# Shaping a minibinder against an ascorbate-specific EIIA protein

Our target was the ascorbate-specific PTS system EIIA component from Selenomonadaceae, or possibly one domain of it. The site combined a largely hydrophobic helix face with neighbouring strands and loops.

Here is the target: MIRDVIQDSHILLNMSPKDWQESIRLVAQPLLKEKYITQNYIEAMVNAVKQYGAYIVVGKGVALAHARPEEGVQKLGLSVMTLKDPIAFGNQENDPVKLIFCLAAIDSKAHLDIMRSIVHIINENWKINEIVAQKNLMDFKKTLEKIEENSKND

And here is the starting binder, 64 residues long: MSEWEKRIRRLEEEIKELAKDHPGGFPILMSAIFMIFLLKEAKNEEEFEKIARRVEKRIKELRQ

Folding the sequences together gives this model.
């Protein structure tokens, strides 16, 4: 469950980064401050996008910032940021991005498990729209919880 | 096995093979696998085809 890995300090609402590089640096800050990741991990995420393009834009308006665990993941963590002003990463089909996750997973299994949980909360446009519309932390958490419960599926 | 499941398996295998040797490696592989998870959640044929075409485009980009 995403609510098991996201703390209140990992949620950044209504942010306005200037561009995609700043957005990655910004969403990563809670995890850096709390020592889930190192500065090297942030540089690795930025450099990978510079070198290989906008591969981290994984759904309509959704990016999943991540890099290799050995480049600086210290413990399992997830942060999330909503954008007041959506930004382009360079992905024609999925830009502009309005919802960004930063994933710090210690190994491939943890990485896959969190990705499956994220899929369930963003697999329909209405879910993304509900998540990004929230203006305060309490409403955001309630919305996320409701979507996860209603996405219960099996 | 359904036709969707067969197509998903072929796309997943192709992504894994291409990403294994890709200079971007792990993050490229994980991003492509995320799109496979989305494909597995498709509710109807229209949605499935839309996502599948995005996966196929990613494969084409990996080859270039």
């Amino acid at each position: 469950m995403i609510r098991d890995v996201i703390q209140d300090s990992h949620i950044l609402l209504n942010m306005s980064p200037k561009d995609w590089q700043e957005s990655i640096r910004l969403v990563a800050q809670p995890l850096l401050k709390e020592k889930y990741i190192t500065q090297n991990y942030i540089e690795a995420m930025v450099n990978a996008v510079k070198q290989y393009g906008a591969y981290i834009v994984v759904g309509k308006g959704v990016a999943l910032a991540h890099a290799r665990p050995e480049e600086g993941v210290q413990k399992l963590g997830l942060s999330v940021m909503t954008l007041k002003d959506p930004i382009a990463f360079g992905n024609q089909e999925n830009d502009p991005v309005k919802l960004i996750f930063c994933l710090a997973a210690i190994d491939s299994k943890a990485h896959l498990d969190i990705m499956r949980s994220i899929v369930h909360i963003i697999n329909e446009n209405w879910k993304i729209n509900e998540i990004v519309a929230q203006k305060n932390l309490m409403d955001f958490k309630k919305t996320l919880e409701k979507i996860e419960e209603n996405s219960k599926n099996d | 096995m359904s036709e969707w499941e067969k197509r998903i398996r072929r796309l997943e295998e192709e992504i894994k093979e291409l990403a294994k040797d890709h200079p971007g490696g792990f993050p490229i592989l994980m991003s492509a696998i995320f799109m496979i998870f989305l494909l597995k959640e498709a509710k109807n044929e229209e949605e499935f085809e839309k996502i599948a075409r995005r996966v196929e485009k990613r494969i084409k980009e990996l080859r270039q």

The binder's second helix ran from target Y52 and Y55 to the surface around target M115 and V119, with its third helix adding contacts. All the structures and changes in binding came from computation, not from measurement. Each candidate was built on the current lead, the best design up to that point.

## G25F/I28V

Let's begin in the second helix. Binder G25 only grazed target R68, while I28 rested against target Y52 and Y55.

Predicted binding became far stronger, and this candidate became the current lead, carrying both mutations forward. V28 still met the tyrosines, F25 and binder L62 reached Y52, and binder I33 reached target L112. Better burial of Y52 probably helped, although we cannot divide the credit between the mutations.

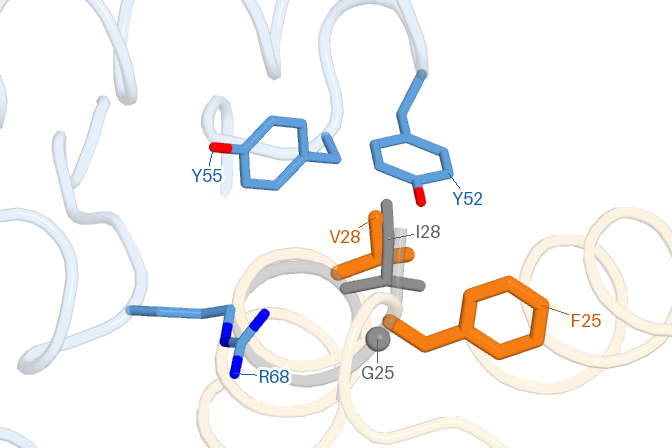
G25F/I28V beside target Y52, Y55 and R68, with old side chains gray, new ones orange and target residues blue. Only one of the repeated predictions is pictured each time, with dashes for its possible hydrogen bonds; the text follows the consensus of the predictions, so the two can differ.

## S31L/F37D

Further along, binder S31 touched target Y55 and hydrogen-bonded to its backbone, while F37 covered target L112, M115, R116 and V119.

The pair gave far weaker predicted binding. The binder shifted, bringing L31 against target V58, L64, M115, I118 and V119, and pulling binder F26 off target A67, R68 and P69. D37 found no stable partner. The lost hydrogen bond, a charge facing hydrophobic surface, or both could have been responsible.

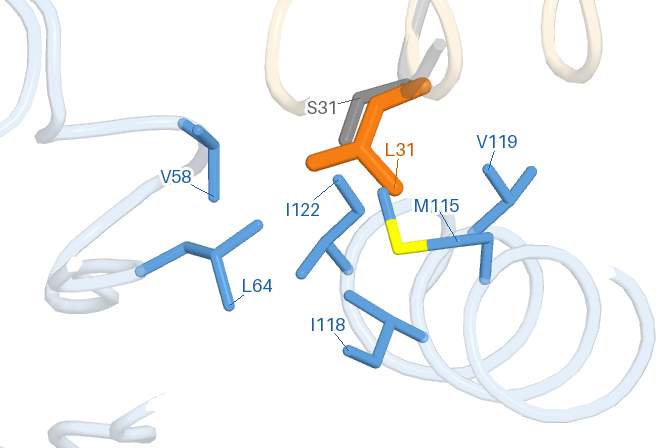
S31L near target V58, L64, M115 and V119, with the old binder laid onto the new pose.

## V28E

Binder V28 sat against target Y52 and Y55. What about glutamate there?

Predicted binding was far weaker. E28 still touched the tyrosines, but binder L62 left Y52, binder R58 lost its hydrogen bond to Y55, and binder M30 left target M115. A carboxylate was probably costly to shield from water between aromatic rings.

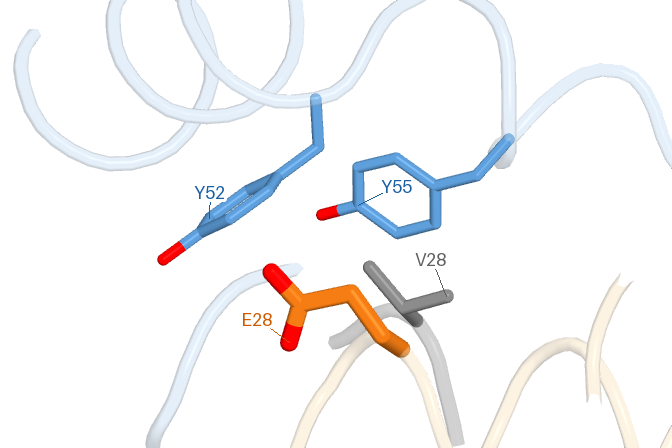
V28E beside target Y52 and Y55.

## V28I/R54K

This candidate restored isoleucine beside the target tyrosines. It also changed third-helix R54, which touched target E93 and hydrogen-bonded to the backbone of target V57.

The result was weaker predicted binding. K54 traded the backbone bond for a salt bridge with E93. I28 kept the tyrosine contacts, but binder L62 lost Y52. The extra carbon may have crowded that corner, though neither mutation was tested alone.

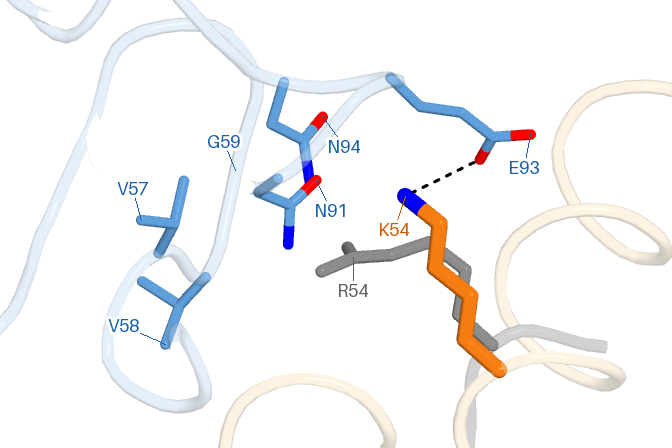
R54K among target V57, E93 and N94.

## P27M

Binder P27, early in the second helix, leaned on target Y55, and its backbone hydrogen-bonded to target H66.

With methionine, predicted binding was much weaker. M27 kept those contacts and added target A48 and A67, yet binder F26 lost target A67 and H111, and binder R54 lost its bond to target V57. The longer side chain seemingly gained ground at its neighbours' expense.

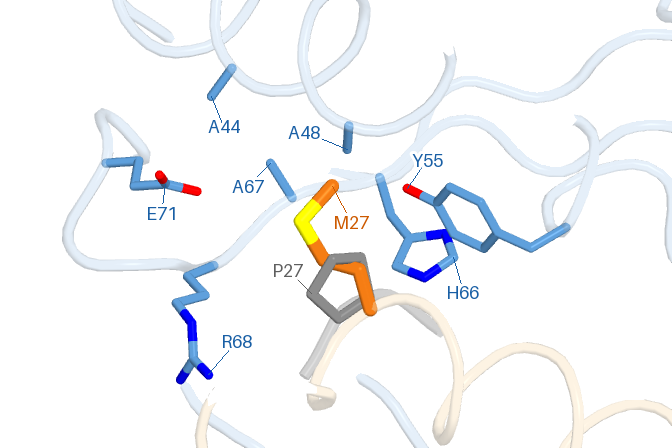
P27M with target A48, Y55, H66 and A67.

## F34Y

Now consider mid-helix F34 of the binder, nestled among target V58, L64, M115, I118, V119 and I122. Tyrosine added just a hydroxyl.

That made predicted binding far weaker. Y34 no longer reached L64 or I118, and binder R58 came away from target Y55. Most likely, this hydrophobic pocket could not satisfy a buried polar group.

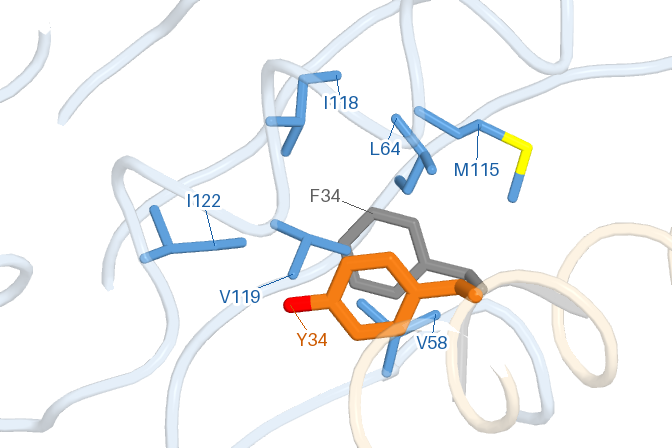
F34Y amid target V58, L64, M115, I118, V119 and I122.

## V28W

Back at target Y52 and Y55, binder V28 was exchanged for tryptophan.

Far weaker predicted binding followed. W28 touched only Y55, binder L62 lost Y52, and binder I33 lost target L112. Gains elsewhere, including a backbone hydrogen bond from binder P23 to target R68, did not compensate. The indole was presumably too bulky.

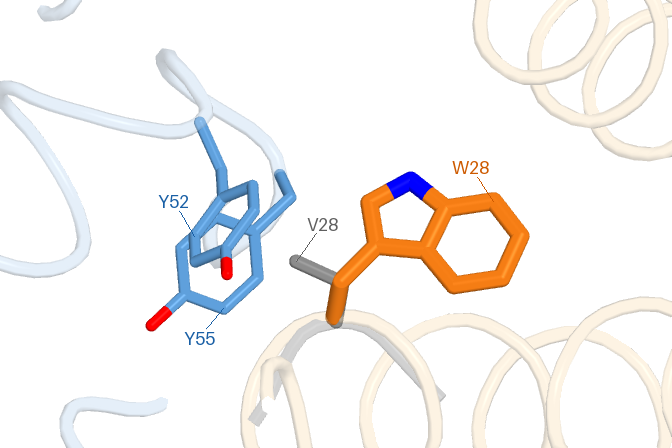
V28W next to target Y52 and Y55.

## F25V

Binder F25 lay against target Y52, and here it became valine.

Predicted binding came out much weaker. V25 still touched Y52, but binder L62 did not, and binder R54 lost its bond to target V57. This suggested that the broad phenyl ring supplied something a small hydrophobic group could not.

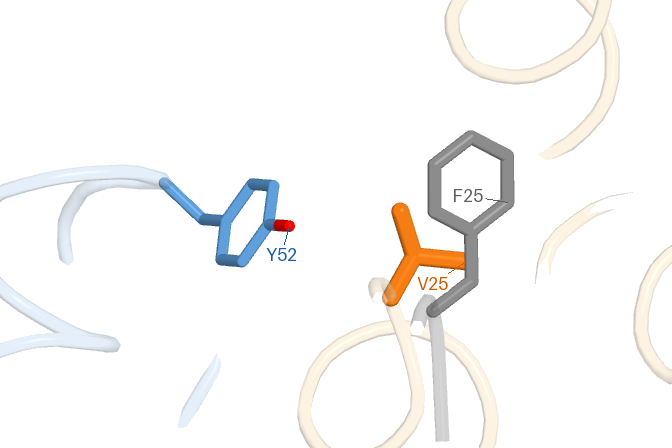
F25V beside target Y52.

## V28I/F37L

Isoleucine again replaced binder V28 at the tyrosines, while leucine replaced binder F37 over target L112, M115, R116 and V119.

This candidate was predicted to bind more weakly. Both L37 and binder I33 lost L112. I28 held the tyrosines, but binder L62 left target Y52, as it had with V28I/R54K. Looser packing at either end could have explained the decline.

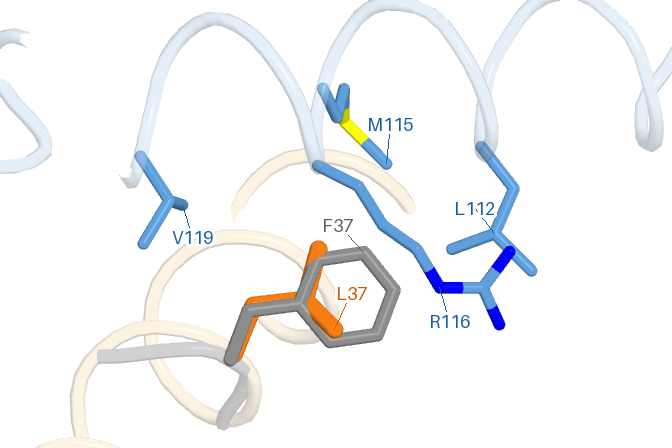
F37L facing target L112, M115, R116 and V119.

## F37M

Next, binder F37 alone, on that same target helix, became methionine.

Predicted binding was essentially unchanged, and the current lead kept F37. M37 preserved the contacts with target L112, M115, R116 and V119. Apparently, hydrophobic reach mattered more here than an aromatic ring.

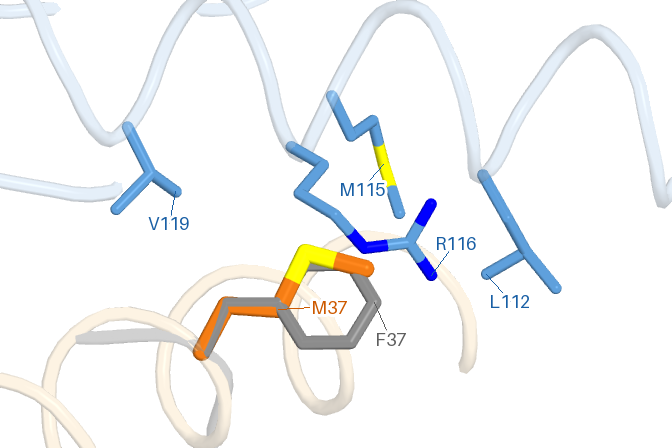
F37M against target L112, M115, R116 and V119.

## E41M

Binder E41, late in the second helix, only brushed target V119, H120 and N123.

Methionine left predicted binding about level and was not adopted. M41 settled against H120 and N123, and binder M30 reached target L112. Perhaps this rim was too exposed for extra packing to pay.

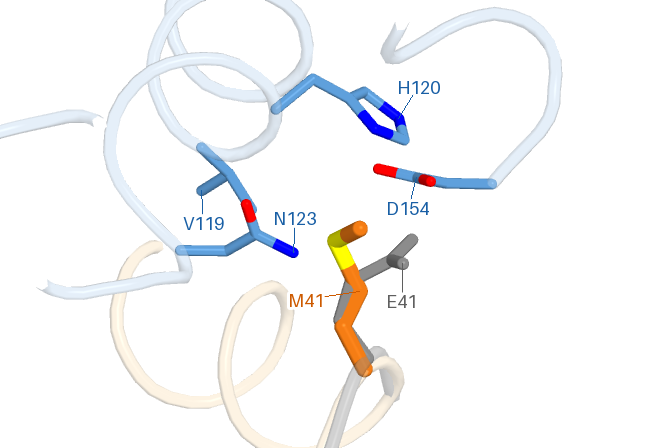
E41M near target V119, H120 and N123.

## F25H/R54K

Here histidine replaced binder F25 at target Y52, and lysine replaced binder R54 at target V57 and E93.

Together they made predicted binding far weaker. H25 still met Y52, and K54 formed a salt bridge with E93 and a hydrogen bond to target N94. However, the V57 bond disappeared, as did binder R58's bond to target Y55 and binder L62's contact with Y52. A smaller, more polar ring may have covered Y52 poorly, but lysine's share was unresolved.

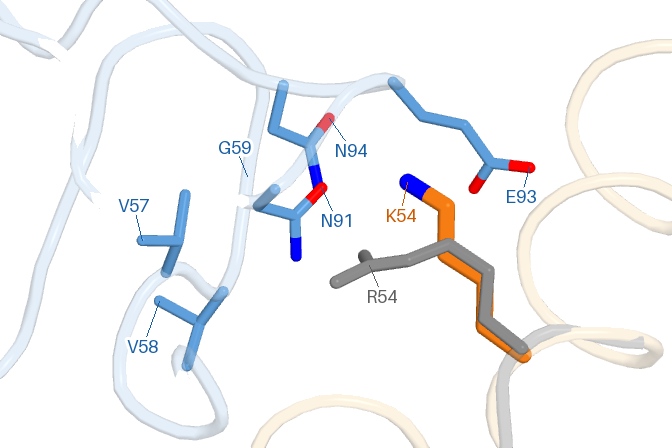
R54K with target V57, N91, E93 and N94.

## L38T

Binder L38, a helical turn beyond F34, spanned target V119, I122 and N123.

Threonine gave much weaker predicted binding. T38 reached only V119, and binder R54 lost its bond to target V57. The short, polar side chain probably left part of the target helix uncovered.

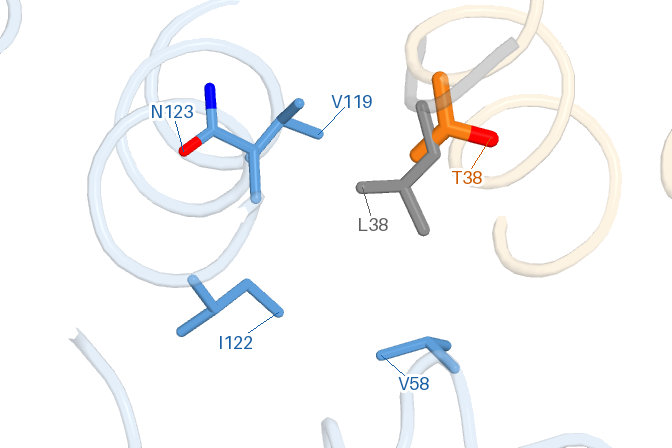
L38T beside target V119, I122 and N123.

## P27L/R58S

Both of these binder residues touched target Y55. P27 also made its backbone bond to target H66, while third-helix R58 hydrogen-bonded to the backbones of target Y55 and V57.

Predicted binding was far weaker, and the binder could not be placed reliably, so we had no new contacts to interpret. Disturbing two supports of Y55 at once was a plausible cause.

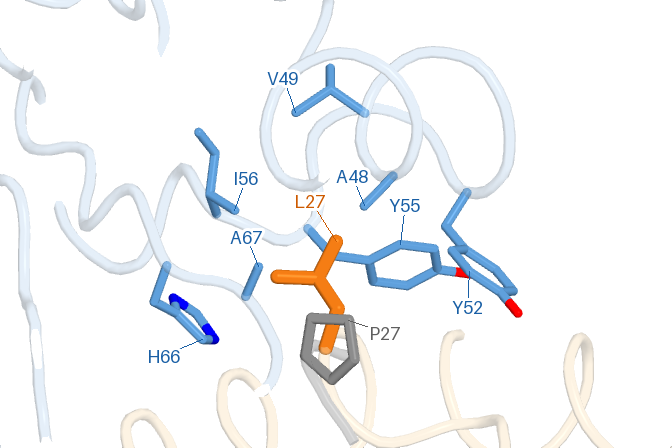
P27L with target Y52, Y55, H66 and A67.

## R54P

What about proline in the third helix, where binder R54 met target V57 and E93?

Predicted binding hardly moved, and the current lead stood. P54 touched E93 without bonding to V57, and binder M30 gained target L112. Proline often strains helices, yet it seemed tolerated here, and the V57 bond looked dispensable.

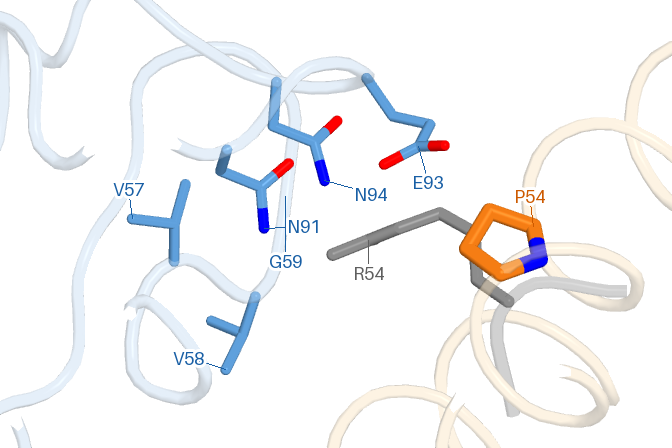
R54P near target V57, E93 and N94.

## I33S

Binder I33 lay against target L112 and M115, and this candidate put serine there.

Predicted binding weakened. S33 merely skimmed L112 and lost M115, as we might expect when a small polar group replaces hydrophobic cover.

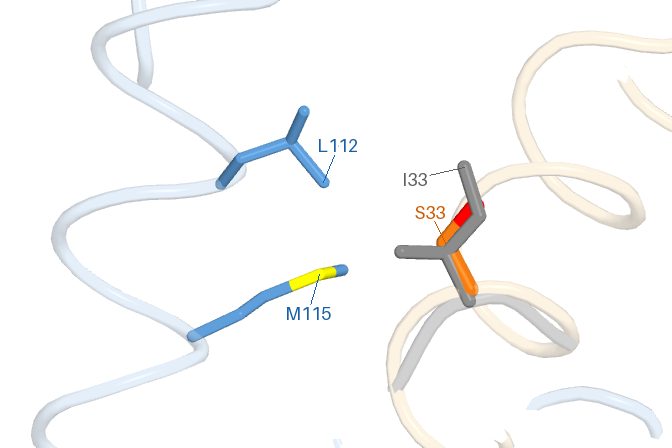
I33S opposite target L112 and M115.

## P27V

We returned to binder P27, beside target Y55 and H66, this time with valine.

Predicted binding proved far weaker. V27 kept the backbone bond but rested on target H66 and A67 instead of Y55, and binder L62 lost target Y52. Proline's compact, rigid ring probably positioned this end of the helix in a way its replacements did not.

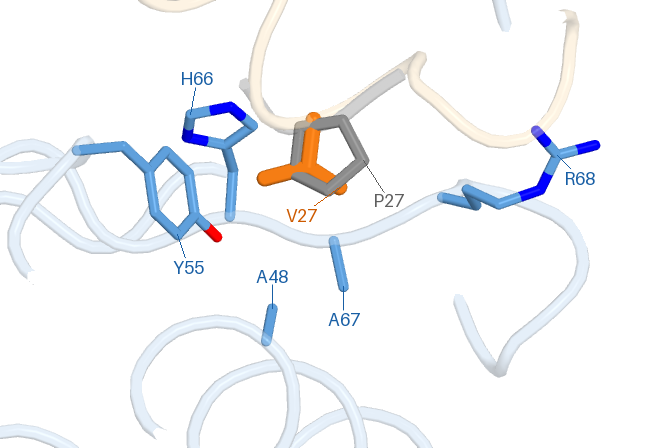
P27V among target Y55, H66 and A67.

## R54Q

Binder R54, touching target E93 and bonded to the backbone of target V57, became glutamine.

Predicted binding was stronger, and this candidate became the current lead. Q54 kept E93 and exchanged the V57 bond for one to target N94, while binder M30 gained target L112. A neutral amide may have suited this polar loop. Contacts alone did not explain the gain, since both new ones had also appeared in candidates that did not improve.

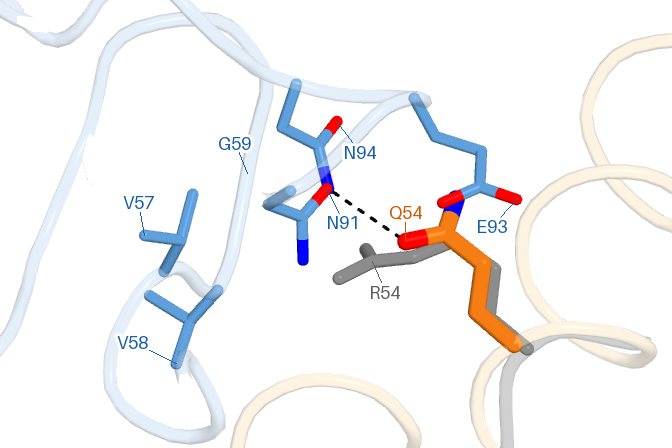
R54Q beside target V57, E93 and N94.

## G25F/I28V/R54Q and what this target wanted

The best design overall carried G25F/I28V/R54Q. Its predicted binding was far stronger than that of the starting binder, and its interface was modelled with confidence.

Here is its sequence: MSEWEKRIRRLEEEIKELAKDHPGFFPVLMSAIFMIFLLKEAKNEEEFEKIARQVEKRIKELRQ

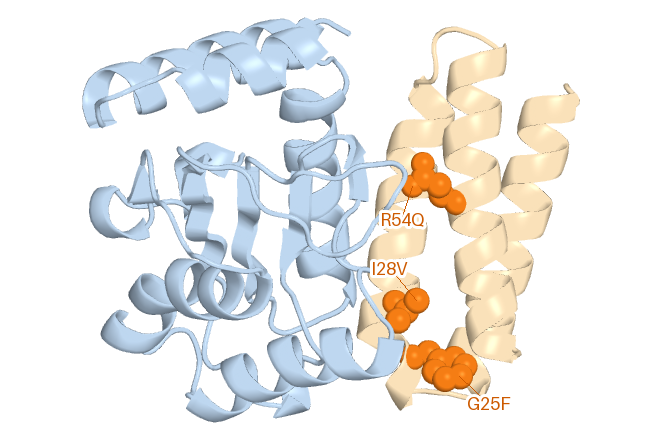
The whole final complex, with the target pale blue, the binder pale orange and the G25F/I28V/R54Q side chains as orange spheres.

So what did the predictions favor? Around target Y52 and Y55, they favored a close fit from the binder: a phenyl ring at 25, proline at 27 and a small hydrophobic valine at 28. Binder L62 joined this cluster, and many candidates with weaker predicted binding lost that contact. Binder S31 and R58 hydrogen-bonded to the target backbone and looked worth keeping, although neither was changed alone.

Along the target helix, they favored hydrophobic cover: binder F34 in the pocket, I33 and L38 beside it, and phenylalanine or methionine at 37. The edges were more forgiving. Binder position 41 accepted glutamate or methionine, and glutamine did best among the residues tried at 54.

The predictions argued against charge or bulk at binder position 28, a hydroxyl on the ring at 34, short polar residues at 33 or 38, shrinking F25 and replacing P27. Extra contacts alone were no guarantee of stronger predicted binding, especially when neighbouring residues lost theirs.